Target: baseplate protein, with the sequence MIRIDALMEGEPDVPPSTKLYEFKDEDEAIFRNVIEMVKDKLSRNLKLNTHEALLVFCAYIVSEIRSGKSESQIIDNSSKILTRDNVLFGVPETLRQITFNITVDNLPKKIIRFIEPVPTANYIMVDPRAIRVTNCEKQS

Starting nanobody, numbered sequentially along the chain: QLQLVESGGGLVQAGGSLRLSCTASGSIAVAGWFRQGPGKEREFVAVIIWSTGRTYYVDSVKGRFTISRDNAKNTLYLQMNSLKSEDTAVYYCAAVSPDDLFKIYWGKGTRVTVSS

Predicted starting complex, target first:
């Protein structure tokens, strides 16, 4: 089970927006394939919209939490996943700050904040095409 | 709001075939079939990525079931061949819209009964 409440804060005169998703165990097949669709767009050098970019960040966080990473480790790589070339014009400015309130499986609730996760500099440490949101015991 | 309407369920003898249809009221990013057998939890059956046609199946239906789509009719299909009694279930269509990748829409279901 995955619950993500994401608060997106962008331009000063634009109201913040929120996305909420709950992935029950029976629903994870749909979620995995939505992520595969977005990863396929990246492999074809197609640019992501705001929701697709947010989904990449959500998938990254879930994968890292299931792998036992700390909040600080997750935040340290948050600006190293997507570049401005991966997203449509205006997306970085819409996602200047993202606050995630996350519950994954039976793990404690976490609050994770990404600051400017789509930066000006193009340095990638995490390949978004390789992110998987399966259980940490098994990877296919 | 995306609406999904299933059809094609019914009674069929073991070894027989059925084709399920699911018509969507709007654009689809990912769509799939789930089923719930008597006294069981709902389980994944098959899924298709609308843009690429890439498919995934639960192991128990591989080689017997085929998921497909018709873009012109905005319709999802499940061709079920070599049906077994354990395929008896209510089959649900599910889809995600490009407008909100975080929301799954569900149909009301269509009943499939496989008699021996």
């Amino acid at each position: 089970m995955i619950r993500i409440d994401a608060l997106m804060e962008g331009e000063p005169d634009v109201p913040p927006s929120t996305k909420l998703y709950e992935f029950k165990d029976e629903d994870e097949a749909i979620f995995r394939n939505v992520i595969e669709m977005v990863k396929d767009k990246l492999s074809r050098n197609l640019k992501l919209n705001t929701h697709e970019a947010l989904l990449v960040f959500c998938a990254y966080i879930v994968s890292e939490i299931r792998s036992g990473k700390s909040e600080s480790q997750i935040i340290d790589n948050s600006s190293k996943i997507l570049t401005r070339d991966n997203v449509l014009f205006g997306v970085p400015e819409t996602l200047r700050q993202i606050t995630f309130n996350i519950t994954v499986d039976n793990l404690p609730k976490k609050i994770i904040r990404f600051i400017e996760p789509v930066p000006t500099a193009n340095y990638i440490m995490v390949d978004p095409r390789a992110i998987r949101v399966t259980n940490c015991e098994k990877q296919s | 709001q995306l609406q999904l309407v299933e059809s094609g369920g019914g009674l069929v003898q073991a070894g027989g075939s059925l084709r399920l249809s699911c018509t969507a009221s709007g654009s689809i990013a990912v769509a799939g079939w789930f089923r719930q057998g008597p006294g069981k939890e709902r389980e994944f059956v098959a899924v298709i990525i609308w843009s690429t046609g890439r498919t995934y199946y639960v192991d128990s239906v591989k080689g017997r079931f085929t998921i497909s789509r018709d873009n012109a009719k905005n319709t999802l299909y499940l061709q079920m061949n070599s049906l077994k009694s354990e395929d008896t279930a209510v089959y649900y269509c599910a889809a995600v819209s490009p407008d909100d990748l975080f929301k799954i829409y569900w149909g009301k279901g269509t009943r499939v009964t496989v008699s021996s």

All structures and outcomes here come from computation, and none has been measured.

## Trial 1

The first mutations are I49->T/D99->G/L101->Y. Binder I49 rests on target E36 and M37, D99 grazes target H51, and L101 sits among target V34, M37, E52 and L55. With these changes, the binder ends up with far weaker predicted binding, so the starting nanobody remains the working design. No reliable complex emerges. Tyrosine may be too bulky for the leucine's site, though its effect is not isolated.

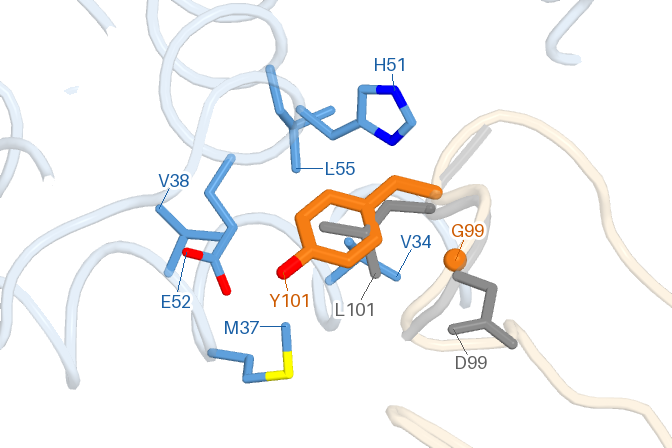
L101->Y/D99->G overlaid on the earlier pose near target V34, M37, H51 and L55, with old side chains gray, new ones orange and target residues blue. In every panel, a dashed line is a polar contact in that particular model; the text follows the consensus of the predictions, so the two can differ.

## Trial 2

I49->S/D100->Q/F102->W again changes binder I49, along with D100, which forms a salt bridge with target K19, and F102, which lies against target Y21, L54 and L55. Per the model, this probably lowers affinity greatly. The binder's placement is uncertain; losing a charge pair and enlarging the ring could both contribute.

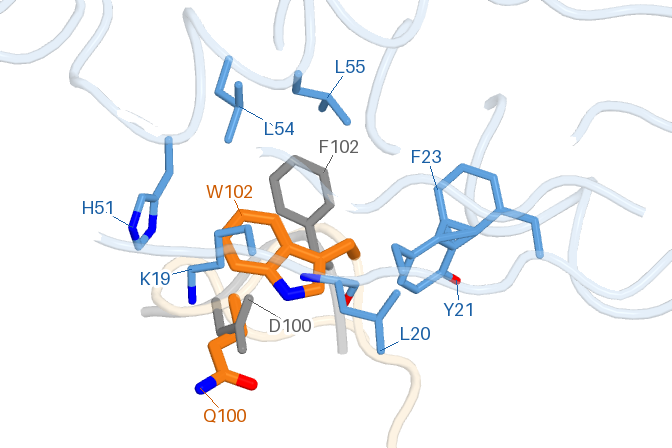
F102->W/D100->Q overlaid on the earlier pose near target K19, Y21, L54 and L55.

## Trial 3

In I28->V/I49->R/D99->E, binder I28 has no stable contact, I49 meets target E36 and M37, and D99 skims target H51. There is reason to expect much stronger binding, and this becomes the working design.

R49 hydrogen-bonds to target N33 and lies along N33 and E36, while binder F34 gains contact with target D27. Neither V28 nor E99 steadily engages the target, making arginine the likeliest contributor. Its long stem and positive, hydrogen-bonding tip plausibly suit this polar, acidic stretch of helix.

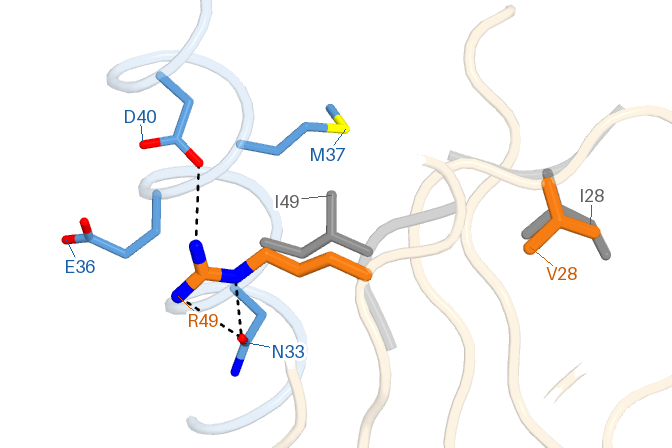
I49->R/I28->V with target N33, E36, M37 and D40.

## Trial 4

Next comes Y56->I/L101->I/I104->V. Binder Y56 brushes target N33, L101 contacts target V34, M37 and L55, and I104 covers target D27, I30 and F31. Carrying these mutations, the binder is predicted to be severely impaired relative to the working design.

The new residues keep similar partners, although I101 trades target M37 for E52. Elsewhere, target D27 loses its salt bridge with binder R42 and its contact with binder F34, suggesting that modest changes in shape can unsettle other parts of the interface.

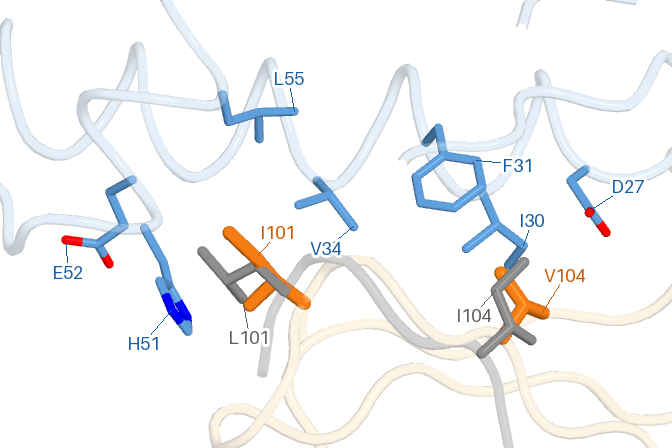
L101->I/I104->V with target D27, I30, F31, V34, E52 and L55.

## Trial 5

A29->W/V47->S/V96->W replaces binder residues that touch, respectively, target M37, N33, and the pair I30 and V34. For predicted binding, the combination is very harmful. No dependable pose results, perhaps because two tryptophans cannot fit where small side chains meet the helix.

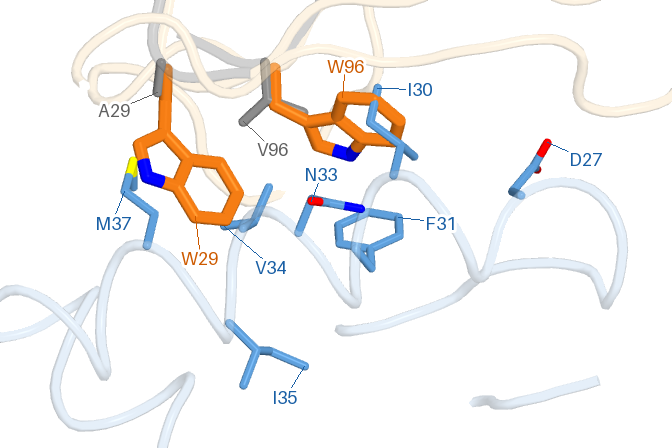
A29->W/V96->W overlaid on the earlier pose near target I30, V34 and M37.

## Trial 6

V28->I/R49->I/I104->V alters binder V28, which has no steady partner, R49, which engages target N33 and E36, and I104, which rests on target D27, I30 and F31. The variant's modelled affinity appears far lower than the working design's.

I49 touches only target M37, without the N33 hydrogen bond, and V104 only target F23. Binder F34 also loses target D27. Either interface mutation could account for the drop.

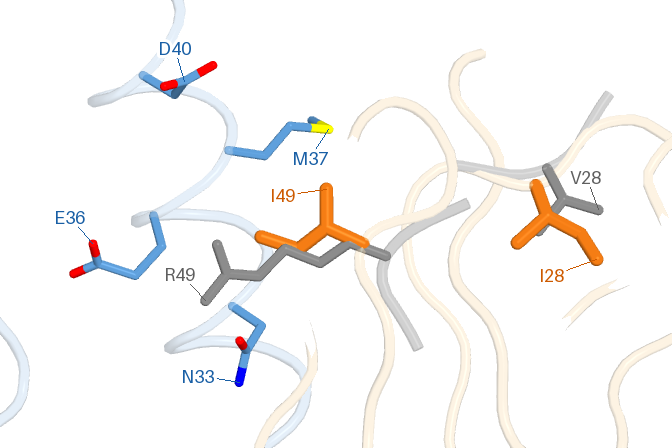
R49->I/V28->I with target N33, E36, M37 and D40.

## Trial 7

The mutations are V96->I/F102->N/I104->L. Binder V96 touches target I30 and V34, F102 nestles among target K19, Y21, H51, L54 and L55, and I104 meets target D27, I30 and F31. The binder ends up binding far worse in the prediction. It finds no convincing placement, plausibly because a small, polar asparagine cannot replace the phenyl ring's broad packing.

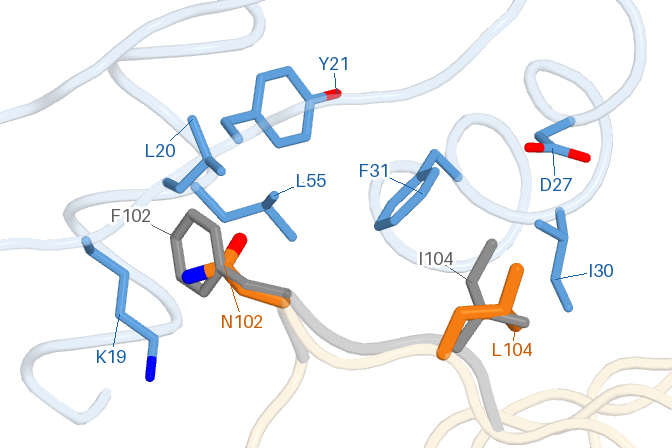
F102->N/I104->L overlaid on the earlier pose near target Y21, I30, F31 and L55.

## Trial 8

V30->T/F102->L/I104->H changes binder V30, which lies on target N33 and V34, together with F102 beside target Y21 and I104 beside target I30. According to the model, affinity probably falls sharply. The bound arrangement is unresolved. Added polarity against hydrophobic helix residues may be costly, as may the missing phenyl ring.

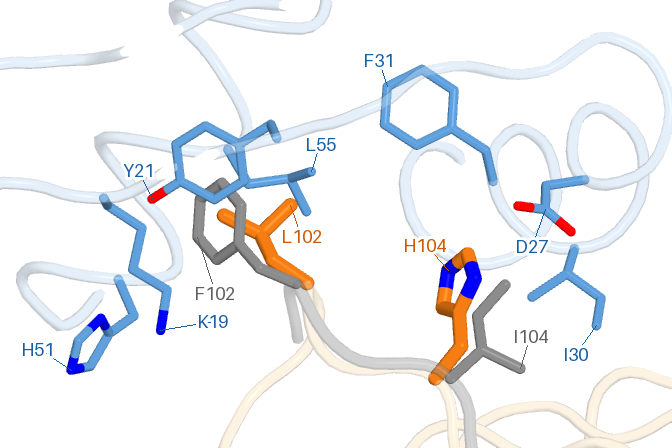
F102->L/I104->H with target Y21, D27, I30, F31 and L55.

## Trial 9

In E99->T/F102->L/I104->V, binder E99 has no lasting contact, F102 spans target K19, Y21, H51, L54 and L55, and I104 covers target D27, I30 and F31. Much weaker binding is to be expected.

L102 keeps only target Y21 and L55, V104 keeps only target I30, and binder F34 loses target D27. T99 stays unengaged. Both smaller interface residues remain hydrophobic, which suggests that size and shape matter too.

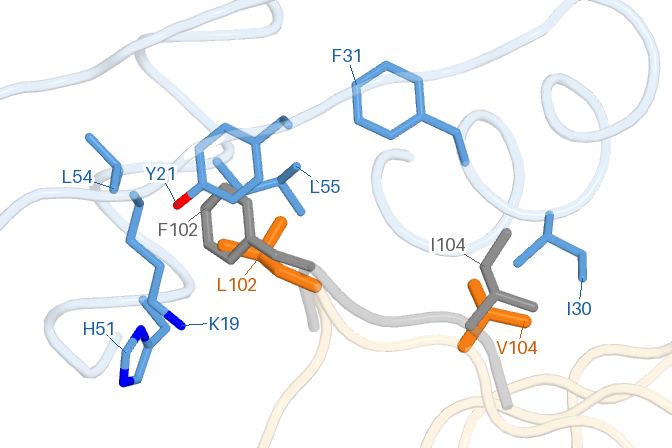
F102->L/I104->V with target Y21, I30, F31, L54 and L55.

## Trial 10

V47->P/A94->D/L101->G affects binder V47 on target N33, A94 at the edge of target I30, and L101 against target V34, M37 and L55. With these mutations, computed binding is badly impaired relative to the working design. No trustworthy complex forms. Glycine removes the leucine's packing, proline may distort the framework, and aspartate may bury a charge.

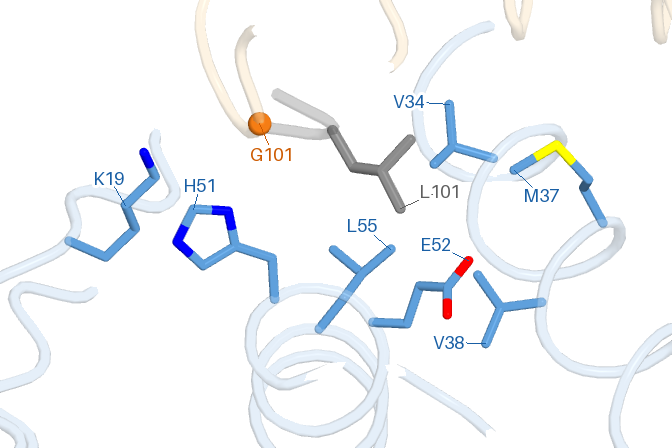
L101->G overlaid on the earlier pose near target V34, M37 and L55.

## Trial 11

V47->N/R49->S/F102->W replaces two binder residues that contact target N33, plus the ring beside target Y21 and L55. The set is predicted to be highly detrimental to binding.

N47 hydrogen-bonds to target N33 and the backbone of target A29, while S49 only grazes target N33 and M37. W102 keeps target Y21 and L55 but exchanges K19, H51 and L54 for F23, F31 and C58. The new contacts apparently fail to make up for those of arginine and phenylalanine.

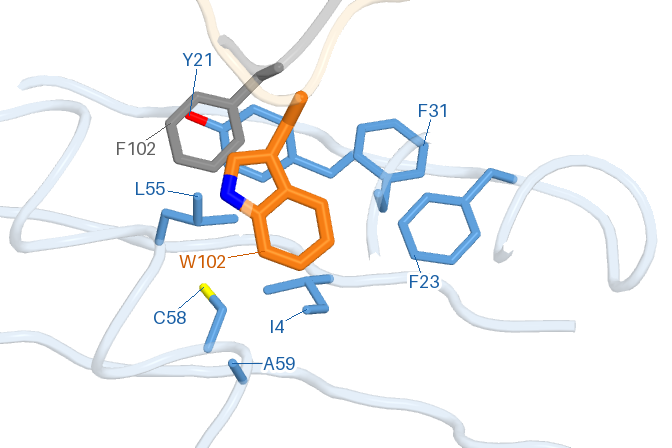
F102->W with target Y21, F23, F31, L55 and C58.

## Trial 12

In V47->Y/A95->M/F102->L, binder V47 contacts target N33, A95 lightly brushes target I30, and F102 occupies the site around target Y21 and L55. The variant's computed affinity seems far below the working design's. Without a reliable pose, crowding at binder positions 47 and 95 and underfilling at 102 are only possibilities.

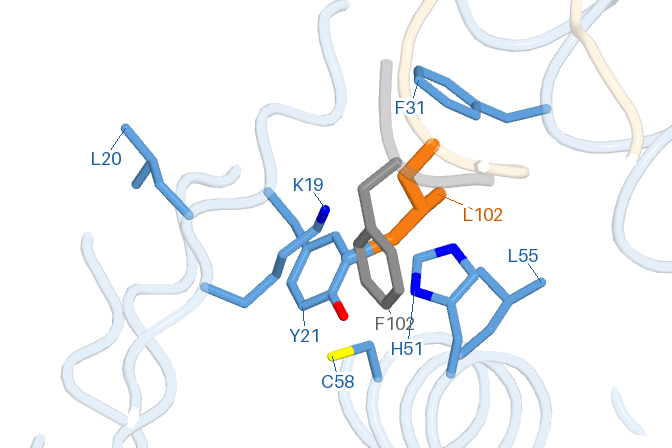
F102->L with target K19, Y21, H51 and L55.

## Trial 13

T52->A/P98->L/I104->L changes two binder residues without stable target contacts, and I104, which rests on target D27, I30 and F31. The binder ends up with better predicted binding and becomes the working design.

L104 keeps the same partners, A52 and L98 remain unengaged, and binder R49 adds contact with target M37. Leucine may fit the helix better, or removing proline may relax the loop; the contacts do not settle which mutation helps.

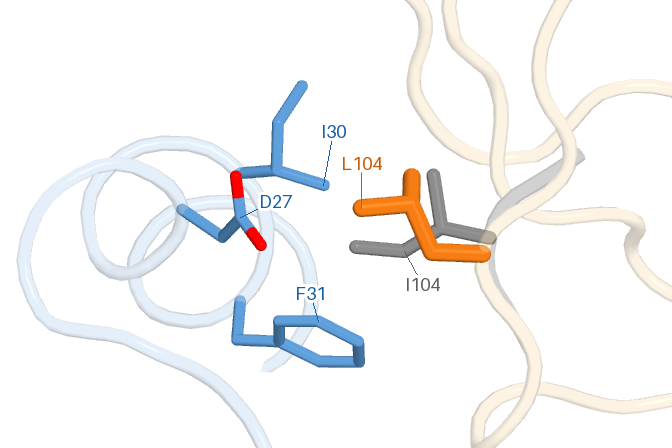
I104->L with target D27, I30 and F31.

## Trial 14

A29->T/L98->Y/F102->N alters binder A29 on target M37, the unengaged L98, and F102 among target K19, Y21, H51, L54 and L55. Per the model, this probably cuts affinity substantially. As in trial 7, a variant with N102 has no credible pose, again suggesting a need for the ring, although the other mutations may contribute.

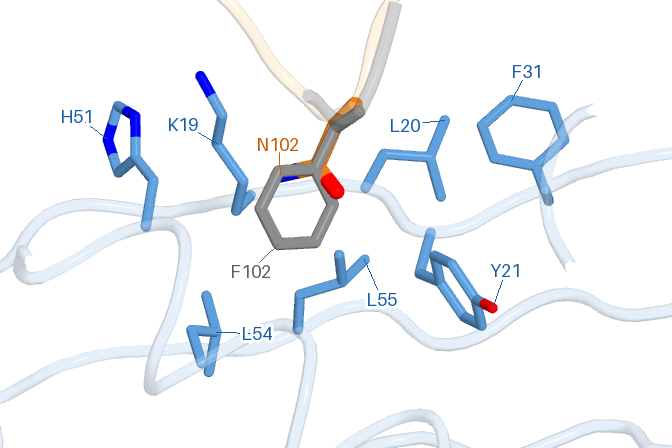
F102->N overlaid on the earlier pose near target K19, Y21, H51, L54 and L55.

## Trial 15

V28->I/R49->I/L104->I restores three starting residues. Binder V28 has no steady partner, R49 engages target N33, E36 and M37, and L104 covers target D27, I30 and F31. There is reason to expect far weaker binding than the working design's.

I49 retains target E36 and M37 but loses N33 and its hydrogen bond. I104 swaps target F31 for F23, and binder V47 loses target I30. Together with trials 3 and 6, this points toward R49, though position 28 changes alongside it in all three.

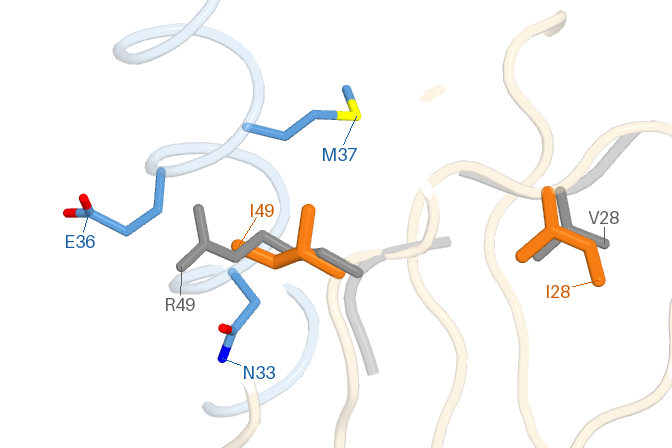
R49->I/V28->I with target N33, E36 and M37.

## What this target wants

The best design by prediction comes from trial 13 and carries I28->V/I49->R/T52->A/P98->L/D99->E/I104->L. It has a confidently modelled interface and is expected to bind far better than the start.

Final sequence: QLQLVESGGGLVQAGGSLRLSCTASGSVAVAGWFRQGPGKEREFVAVIRWSAGRTYYVDSVKGRFTISRDNAKNTLYLQMNSLKSEDTAVYYCAAVSLEDLFKLYWGKGTRVTVSS

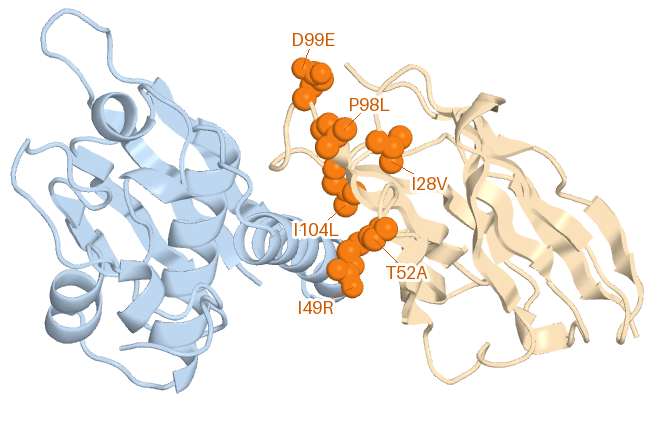
The final complex, with the target pale blue, the binder pale orange and side chains that differ from the start as orange spheres.

The predictions favor closely fitted hydrophobic side chains in the binder's third antigen-binding loop: leucine at 101 against target V34, M37 and L55, phenylalanine at 102 between the target's Y21 strand and L55 helix, and leucine, or else isoleucine, at 104 over target I30 and F31. Compact binder residues A29, V30, V47 and V96 line the target helix from I30 to M37.

Around that core, they favor arginine at binder position 49, hydrogen-bonded to target N33. The best design also keeps salt bridges from binder R42 to target E26 and D27, and from binder D100 to target K19.

They disfavor binders with isoleucine, serine or threonine at 49; tyrosine, isoleucine or glycine at 101; leucine, asparagine or tryptophan at 102; valine or histidine at 104; or bulky residues at the compact positions. Every trial combines mutations, so each single-position preference remains an inference.